# Shaping an antibody against a DUF3253 protein

Our target is a small DUF3253 domain-containing protein from Bradyrhizobium. The site we are looking at is made largely of loops, together with part of a helix and a little strand.

Here is the target: MTNETPGEAPTFDSTLRWDEVELPSPIAESDLDDVLFSVMQPQWRKTAMILVKADERCRERSWPIGLAVLAARVQALAEAGRIDHQGELRYWRFSEVRLKP

And here is the starting binder, an antibody Fv: VH: QVQLVQSGAEVKKPGASVKVSCKAFGYTSTNYLIHWVRQAPGQGLEWVGWIYPKKGITRYAQKFQGRVTMTRDTSISTAYMELSRLRSDDTAVYYCARDTEGIDDILASWGQGTMVTVSS VL: DIQMTQSPSSVSASVGDRVTIACQASQYIFNDLNWYQQRPGKAPQLLIYAASNLHSGVPSRFSGSGSGTDFTLTINSLQPEDFATYYCQQSNSTPTTFGGGTKLEIK

Binder residues carry the label VH or VL, and unlabelled residues belong to the target. Numbering runs sequentially along each chain, without an antibody scheme. Every structure and outcome here is computed rather than measured.

Each mutant is built on the running best. At first that is the starting design, which the model cannot place reliably on the target.

## 1. VH G102P/VL N31V

With VH G102P/VL N31V, the binder likely ranks below the running best. Proline restricts the backbone of CDR-H3, and valine removes a polar group from CDR-L1. Neither design has a dependable pose, so contacts cannot explain the decline.

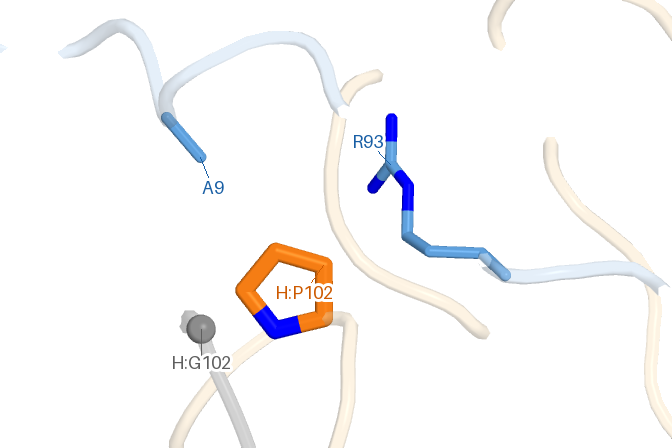
VH G102P near Ala9 and Arg93, with the old binder laid onto the new pose, the old side chain gray, the new one orange and target residues blue. Only one of the repeated predictions is pictured each time, with dashes for its possible hydrogen bonds; the description keeps to bonds found in a majority of the models.

## 2. VH E101G

For this binder, VH E101G is predicted to help binding. A credible pose now appears, with VH Gly101 just grazing Ala9, Phe12 and Arg93. Such light contact suggests that the benefit comes from removing glutamate's bulk or charge, or from letting CDR-H3 bend differently. We carry this edit forward.

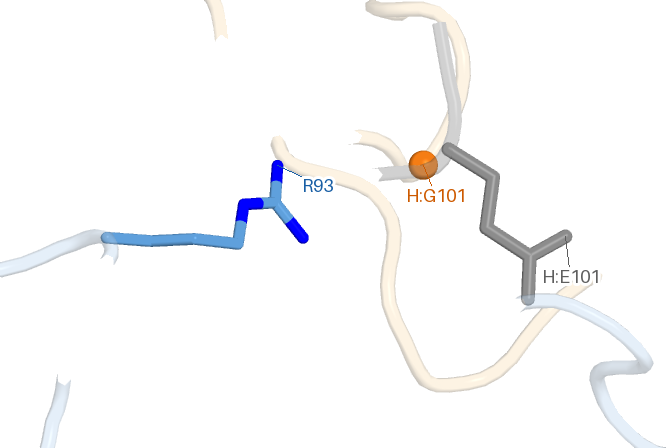
VH E101G beside Arg93, with the old binder laid onto the new pose.

## 3. VL F30D/T94D

VL F30D/T94D versus the running best: stronger, in the prediction. VL Phe30 lies against Val39 and Arg45, whereas its replacement makes a salt bridge with Arg45. VL position 94 trades a hydrogen bond to Glu96 for packing against Lys46 and a salt bridge with Arg93.

The pose shifts, bringing VH Trp50 and VH Asp105 to Arg93. Acids plausibly suit this basic surface, though we cannot divide the credit. Both edits stay.

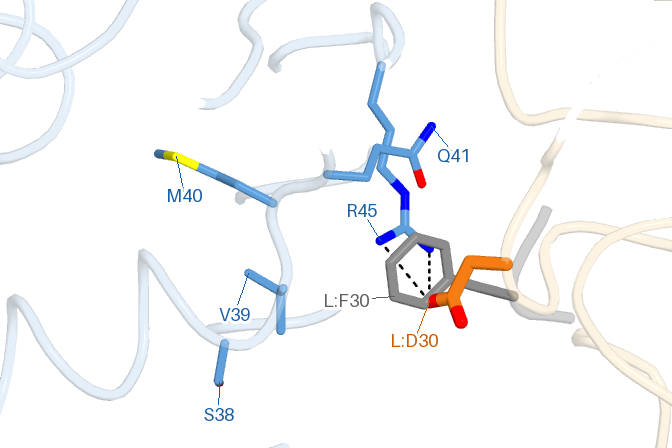
VL F30D with Val39, Gln41 and Arg45.

## 4. VH K55L

Predicted affinity following VH K55L turns out lower. In CDR-H2, VH Lys55 forms a salt bridge with Asp13. Leucine gives that up to rest against Tyr91, and VH Trp50 leaves Arg93. Here the new contacts apparently fail to repay those losses, so we keep mutant 3.

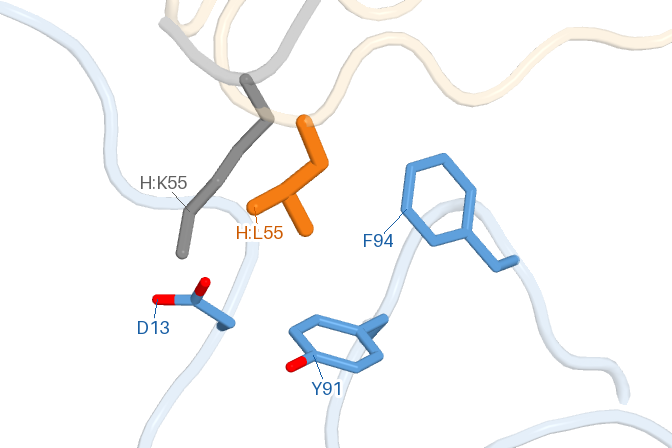
VH K55L with Asp13, Tyr91 and Phe94.

## 5. VH K55Y/I103D/D105Y

The model suggests that VH K55Y/I103D/D105Y leaves affinity far lower than before. Consider what is removed: VH Lys55 pairs with Asp13, VH Ile103 sits against Ala48 and Val52, and VH Asp105 bridges Lys46 and Arg93. Afterward, no reliable pose remains. Putting a charge on a hydrophobic patch could be costly, as could losing the salt bridges.

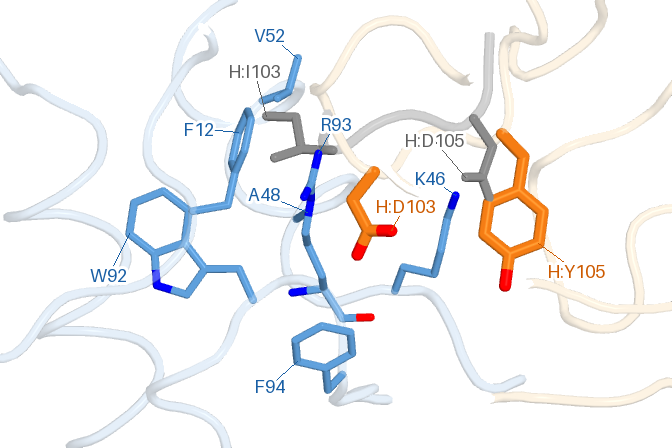
VH I103D/D105Y with Lys46, Ala48, Val52 and Arg93.

## 6. VH N31K/Y52H/D105E

With VH N31K/Y52H/D105E, the binder likely ranks far below the running best. VH position 31 only skims the target either way, while VH position 52 moves from Phe12 to Phe94. The longer VH Glu105 keeps the bridge to Lys46 but loses Arg93.

As the pose shifts, VL Asp32 also parts from Lys53. Conserving a charge need not conserve its geometry, although any of these edits may be responsible.

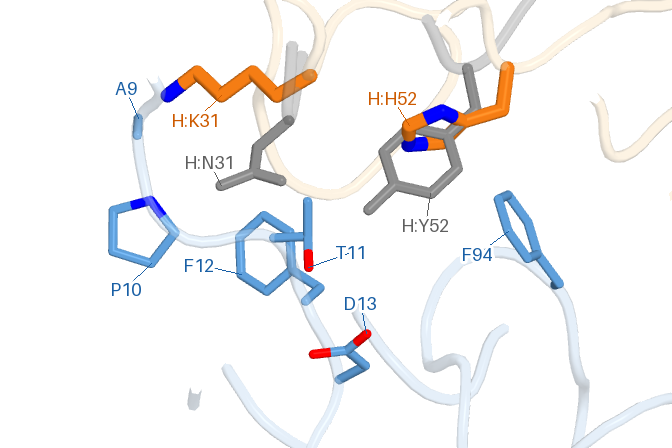
VH N31K/Y52H with Ala9, Pro10, Phe12 and Phe94.

## 7. VH I57N/I103L/D105F

For this binder, VH I57N/I103L/D105F is expected to hinder binding severely. The edits replace the hydrophobic VH Ile57 on Phe94 with a polar residue, reshape the side chain on Ala48 and Val52, and remove the acid serving Lys46 and Arg93. The model can no longer settle on a pose, and we cannot separate the causes.

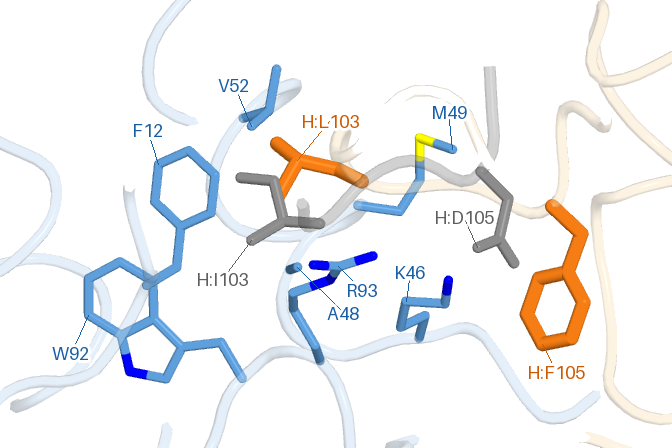
VH I103L/D105F with Lys46, Ala48, Val52 and Arg93.

## 8. VL N92D

VL N92D versus the running best: weaker, as modelled. VL Asn92 hydrogen-bonds to Gln41, and its backbone pairs with that of Lys46. Aspartate exchanges these for a salt bridge with Arg45, while VH Trp50 loses its packing on Arg93 and VL Asp94 its packing on Lys46. In this setting, the bridge seems to cost more than it brings.

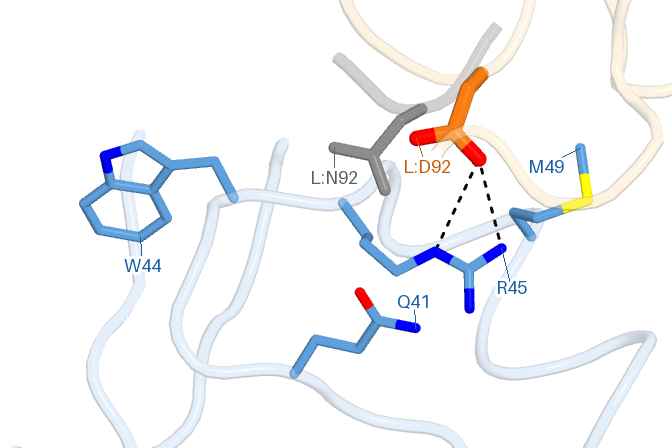
VL N92D with Gln41, Trp44 and Arg45.

## 9. VH G102Y

Computed affinity following VH G102Y turns out much lower. VH Gly102 merely brushes Phe12 and Arg93, whereas tyrosine leans on Pro10. Elsewhere, VL Asp30 gains a bridge to Lys53, but VL Asn92 loses its backbone bond with Lys46. The size of the drop suggests that CDR-H3 needs glycine's smallness or flexibility here.

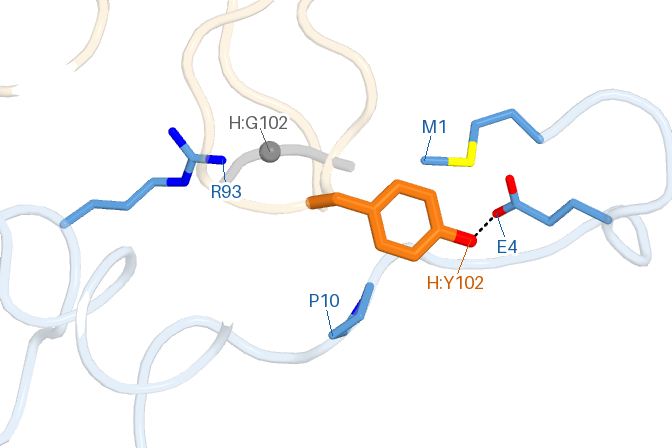
VH G102Y near Pro10 and Arg93, with the old binder laid onto the new pose.

## 10. VH L33E/VL N92M

The model suggests that VH L33E/VL N92M leaves affinity far lower than before. Like the leucine it replaces, VH Glu33 lies against Arg93, and it adds a salt bridge there. VL Met92 touches Gln41 and Gln43 but gives up asparagine's hydrogen bonds to Gln41 and Lys46. Those losses may matter, as may the cost of stripping water from the glutamate.

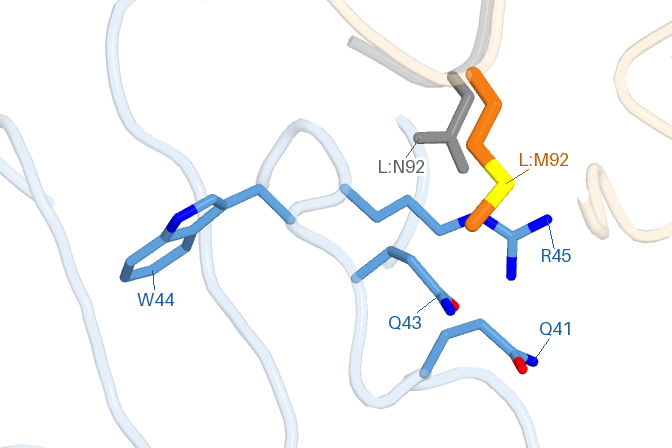
VL N92M with Gln41, Gln43 and Arg45.

## 11. VH L33A/K55L/VL N92D

With VH L33A/K55L/VL N92D, the binder likely ranks above the running best. Shortening VH Leu33 takes it off Arg93 and leaves a faint contact with Phe94. VH Leu55 again trades Asp13 for Tyr91, and VL Asp92 again pairs with Arg45.

This time the pose shifts. VH Asn31 gains a backbone hydrogen bond to Arg93, and VH Ile103 and VH Asp104 settle against Met49, although VH Asp105 loses Arg93. Notice that two of these edits lose on their own. Perhaps the alanine makes room for a pose that suits them, but it is never tested alone. All three go forward.

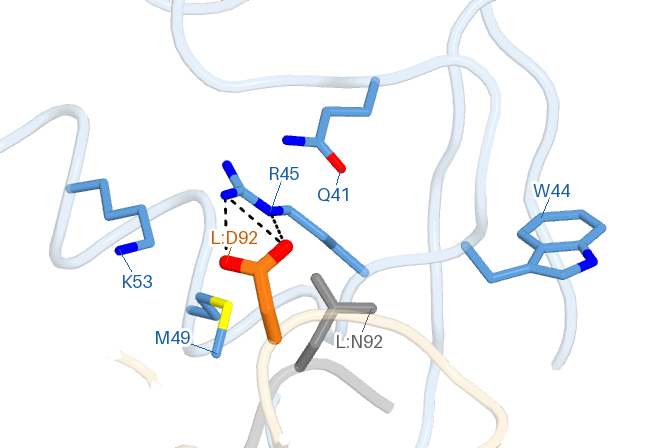
VL N92D with Gln41, Arg45, Met49 and Lys53.

## 12. VH I57L/G102R

For this binder, VH I57L/G102R is predicted to hinder binding badly. VH Leu57 sits more firmly on Tyr91 and Phe94 than isoleucine does, and VH Arg102 reaches Glu4, where glycine only grazes Arg93. But the pose moves, separating VH Asn31 from Arg93 and VH Asp104 from Met49. That fits a need for glycine, without isolating it.

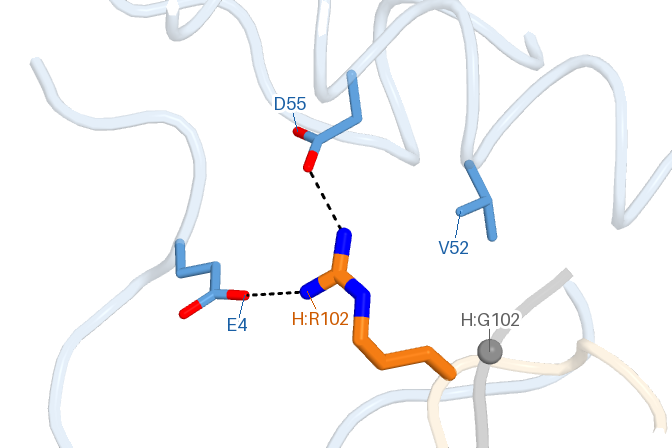
VH G102R near Glu4, Val52 and Asp55, with the old binder laid onto the new pose.

## 13. VH G102R/VL S91G

VH G102R/VL S91G versus the running best: much weaker, by prediction. Both positions go from glancing contacts to backbone hydrogen bonds, VH Arg102 with Arg93 and VL Gly91 with Lys46. Yet in the shifted pose, VH Asp104 leaves Met49 and VL Asp94 loses its backbone pairing with Trp44. The wider disruption seems to outweigh the local gains.

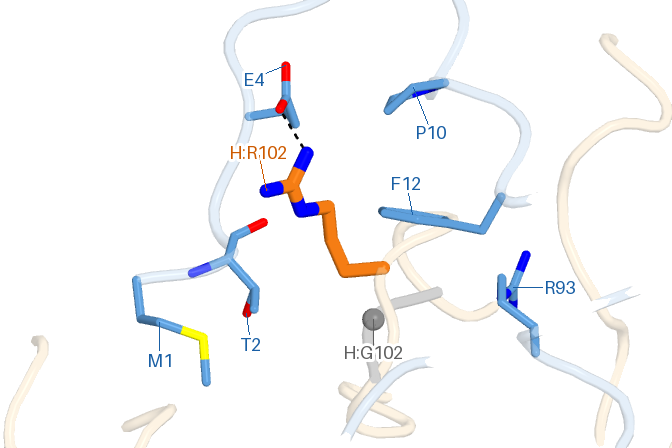
VH G102R with Glu4, Pro10, Phe12 and Arg93.

## 14. VH Y27F/Y52A

Modelled affinity following VH Y27F/Y52A turns out higher. VH position 27 has no lasting target contact before or after. VH Ala52 still meets Phe94, and now VH Leu55 does too, while VH Arg59 hydrogen-bonds to the backbone of Gln86. Removing the ring may let CDR-H2 close around Phe94, though VH Phe27 could contribute indirectly. We keep both.

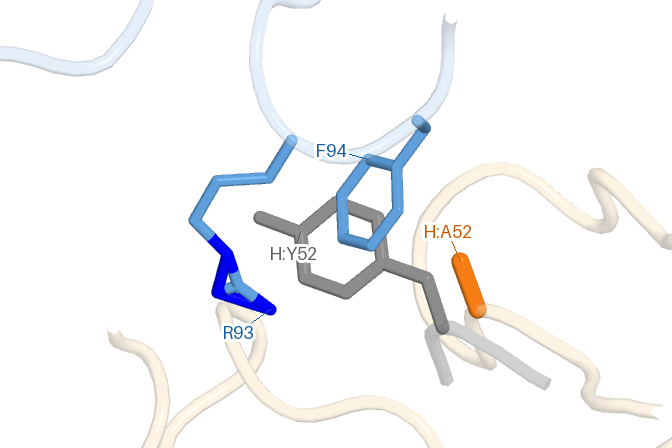
VH Y52A with Arg93 and Phe94.

## 15. VH D105F/VL D30F

The model suggests that VH D105F/VL D30F leaves affinity far lower than before. VH Asp105 pairs with Lys46, and VL Asp30 with Arg45 and Lys53. The phenylalanines still touch those residues, but the salt bridges are gone and the pose shifts. Packing appears to be a poor substitute for complementary charge on this patch.

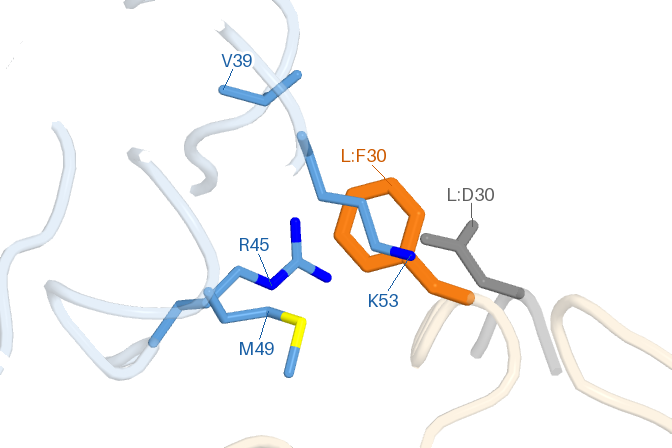
VL D30F with Val39, Arg45, Met49 and Lys53.

## 16. VL H55N/D92Y

With VL H55N/D92Y, the binder likely ranks far below the running best. VL position 55 makes no consistent contact in either form. VL Tyr92 rests against Arg45 in place of the salt bridge, and VH contacts with Gln86, Arg93 and Met49 fall away. The lost acid is the natural suspect, though the edits come together.

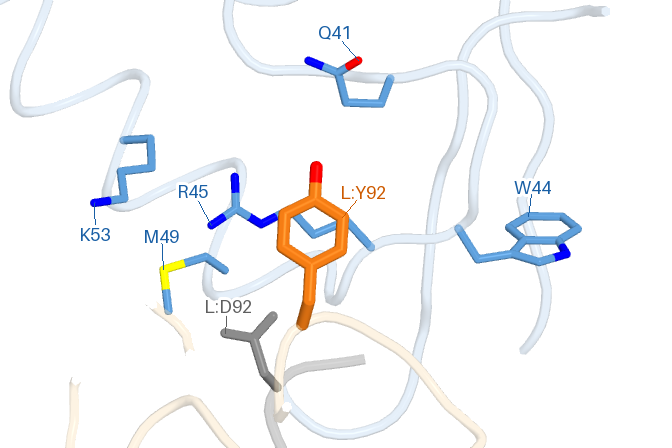
VL D92Y with Gln41, Trp44 and Arg45.

## 17. VH G101I/G102E/VL D94N

For this binder, VH G101I/G102E/VL D94N is expected to hinder binding greatly. Both VH glycines make backbone hydrogen bonds to Arg93, and neither replacement holds a steady contact. VL Asn94 keeps the backbone pairing with Trp44 and removes a like charge near Glu96, but sacrifices the bridge to Lys46. CDR-H3 also loses packing on Val52 and Met49, so any relief from repulsion seems overwhelmed.

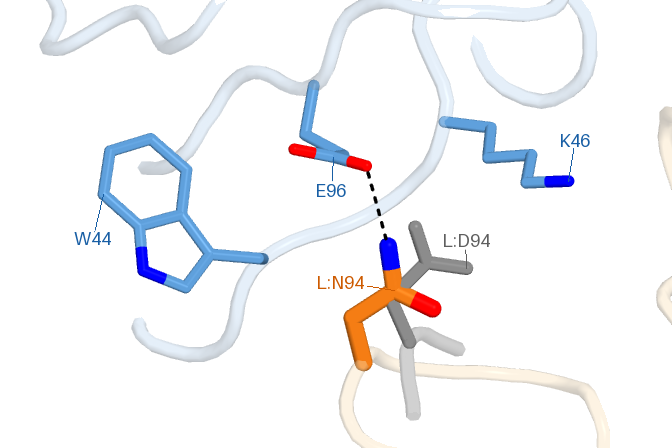
VL D94N with Trp44, Lys46 and Glu96.

## What this target wants

The overall best is mutant 14, which has a confidently modelled interface and is predicted to bind far better than the start. It carries VH Y27F/L33A/Y52A/K55L/E101G and VL F30D/N92D/T94D.

Here is its sequence: VH: QVQLVQSGAEVKKPGASVKVSCKAFGFTSTNYAIHWVRQAPGQGLEWVGWIAPKLGITRYAQKFQGRVTMTRDTSISTAYMELSRLRSDDTAVYYCARDTGGIDDILASWGQGTMVTVSS VL: DIQMTQSPSSVSASVGDRVTIACQASQYIDNDLNWYQQRPGKAPQLLIYAASNLHSGVPSRFSGSGSGTDFTLTINSLQPEDFATYYCQQSDSDPTTFGGGTKLEIK

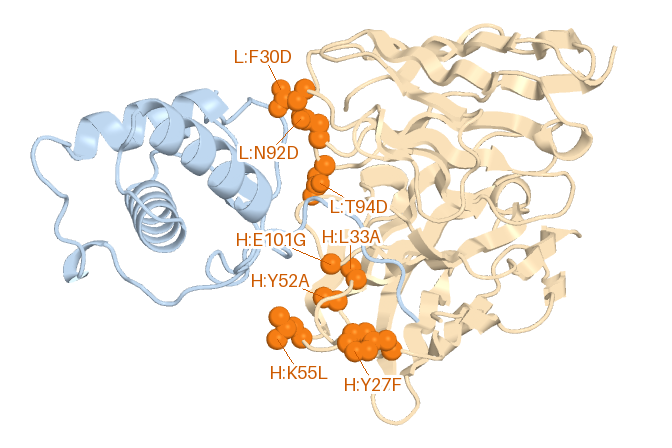
The whole final complex, with the target pale blue, the binder pale orange and side chains that differ from the start as orange spheres.

So what do the predictions favor? First, acids facing the basic residues. VL Asp30, VL Asp32 and VL Asp92 together cover Arg45 and Lys53, VL Asp94 and VH Asp105 meet Lys46, and VH Asp99 pairs with Arg93.

Second, they favor glycines at VH positions 101 and 102, whose backbones join that of VH Asn31 in holding Arg93. Next door, the hydrophobic VH Ile103 covers Phe12, Ala48, Met49 and Val52.

Third, they favor a nonpolar cradle for Phe94, built from VH Trp50, VH Ala52, VH Leu55 and VH Ile57, with VH Arg59 reaching Gln86 and Glu96. Small residues at VH positions 33 and 52 accompany this fit.

The predictions argue against replacing VH Gly102 and against exchanging the bridging aspartates for aromatic rings, though the latter evidence comes from combined edits. They also warn against judging a contact in isolation, because on this target a new salt bridge seems to pay only when the rest of the interface can accommodate it.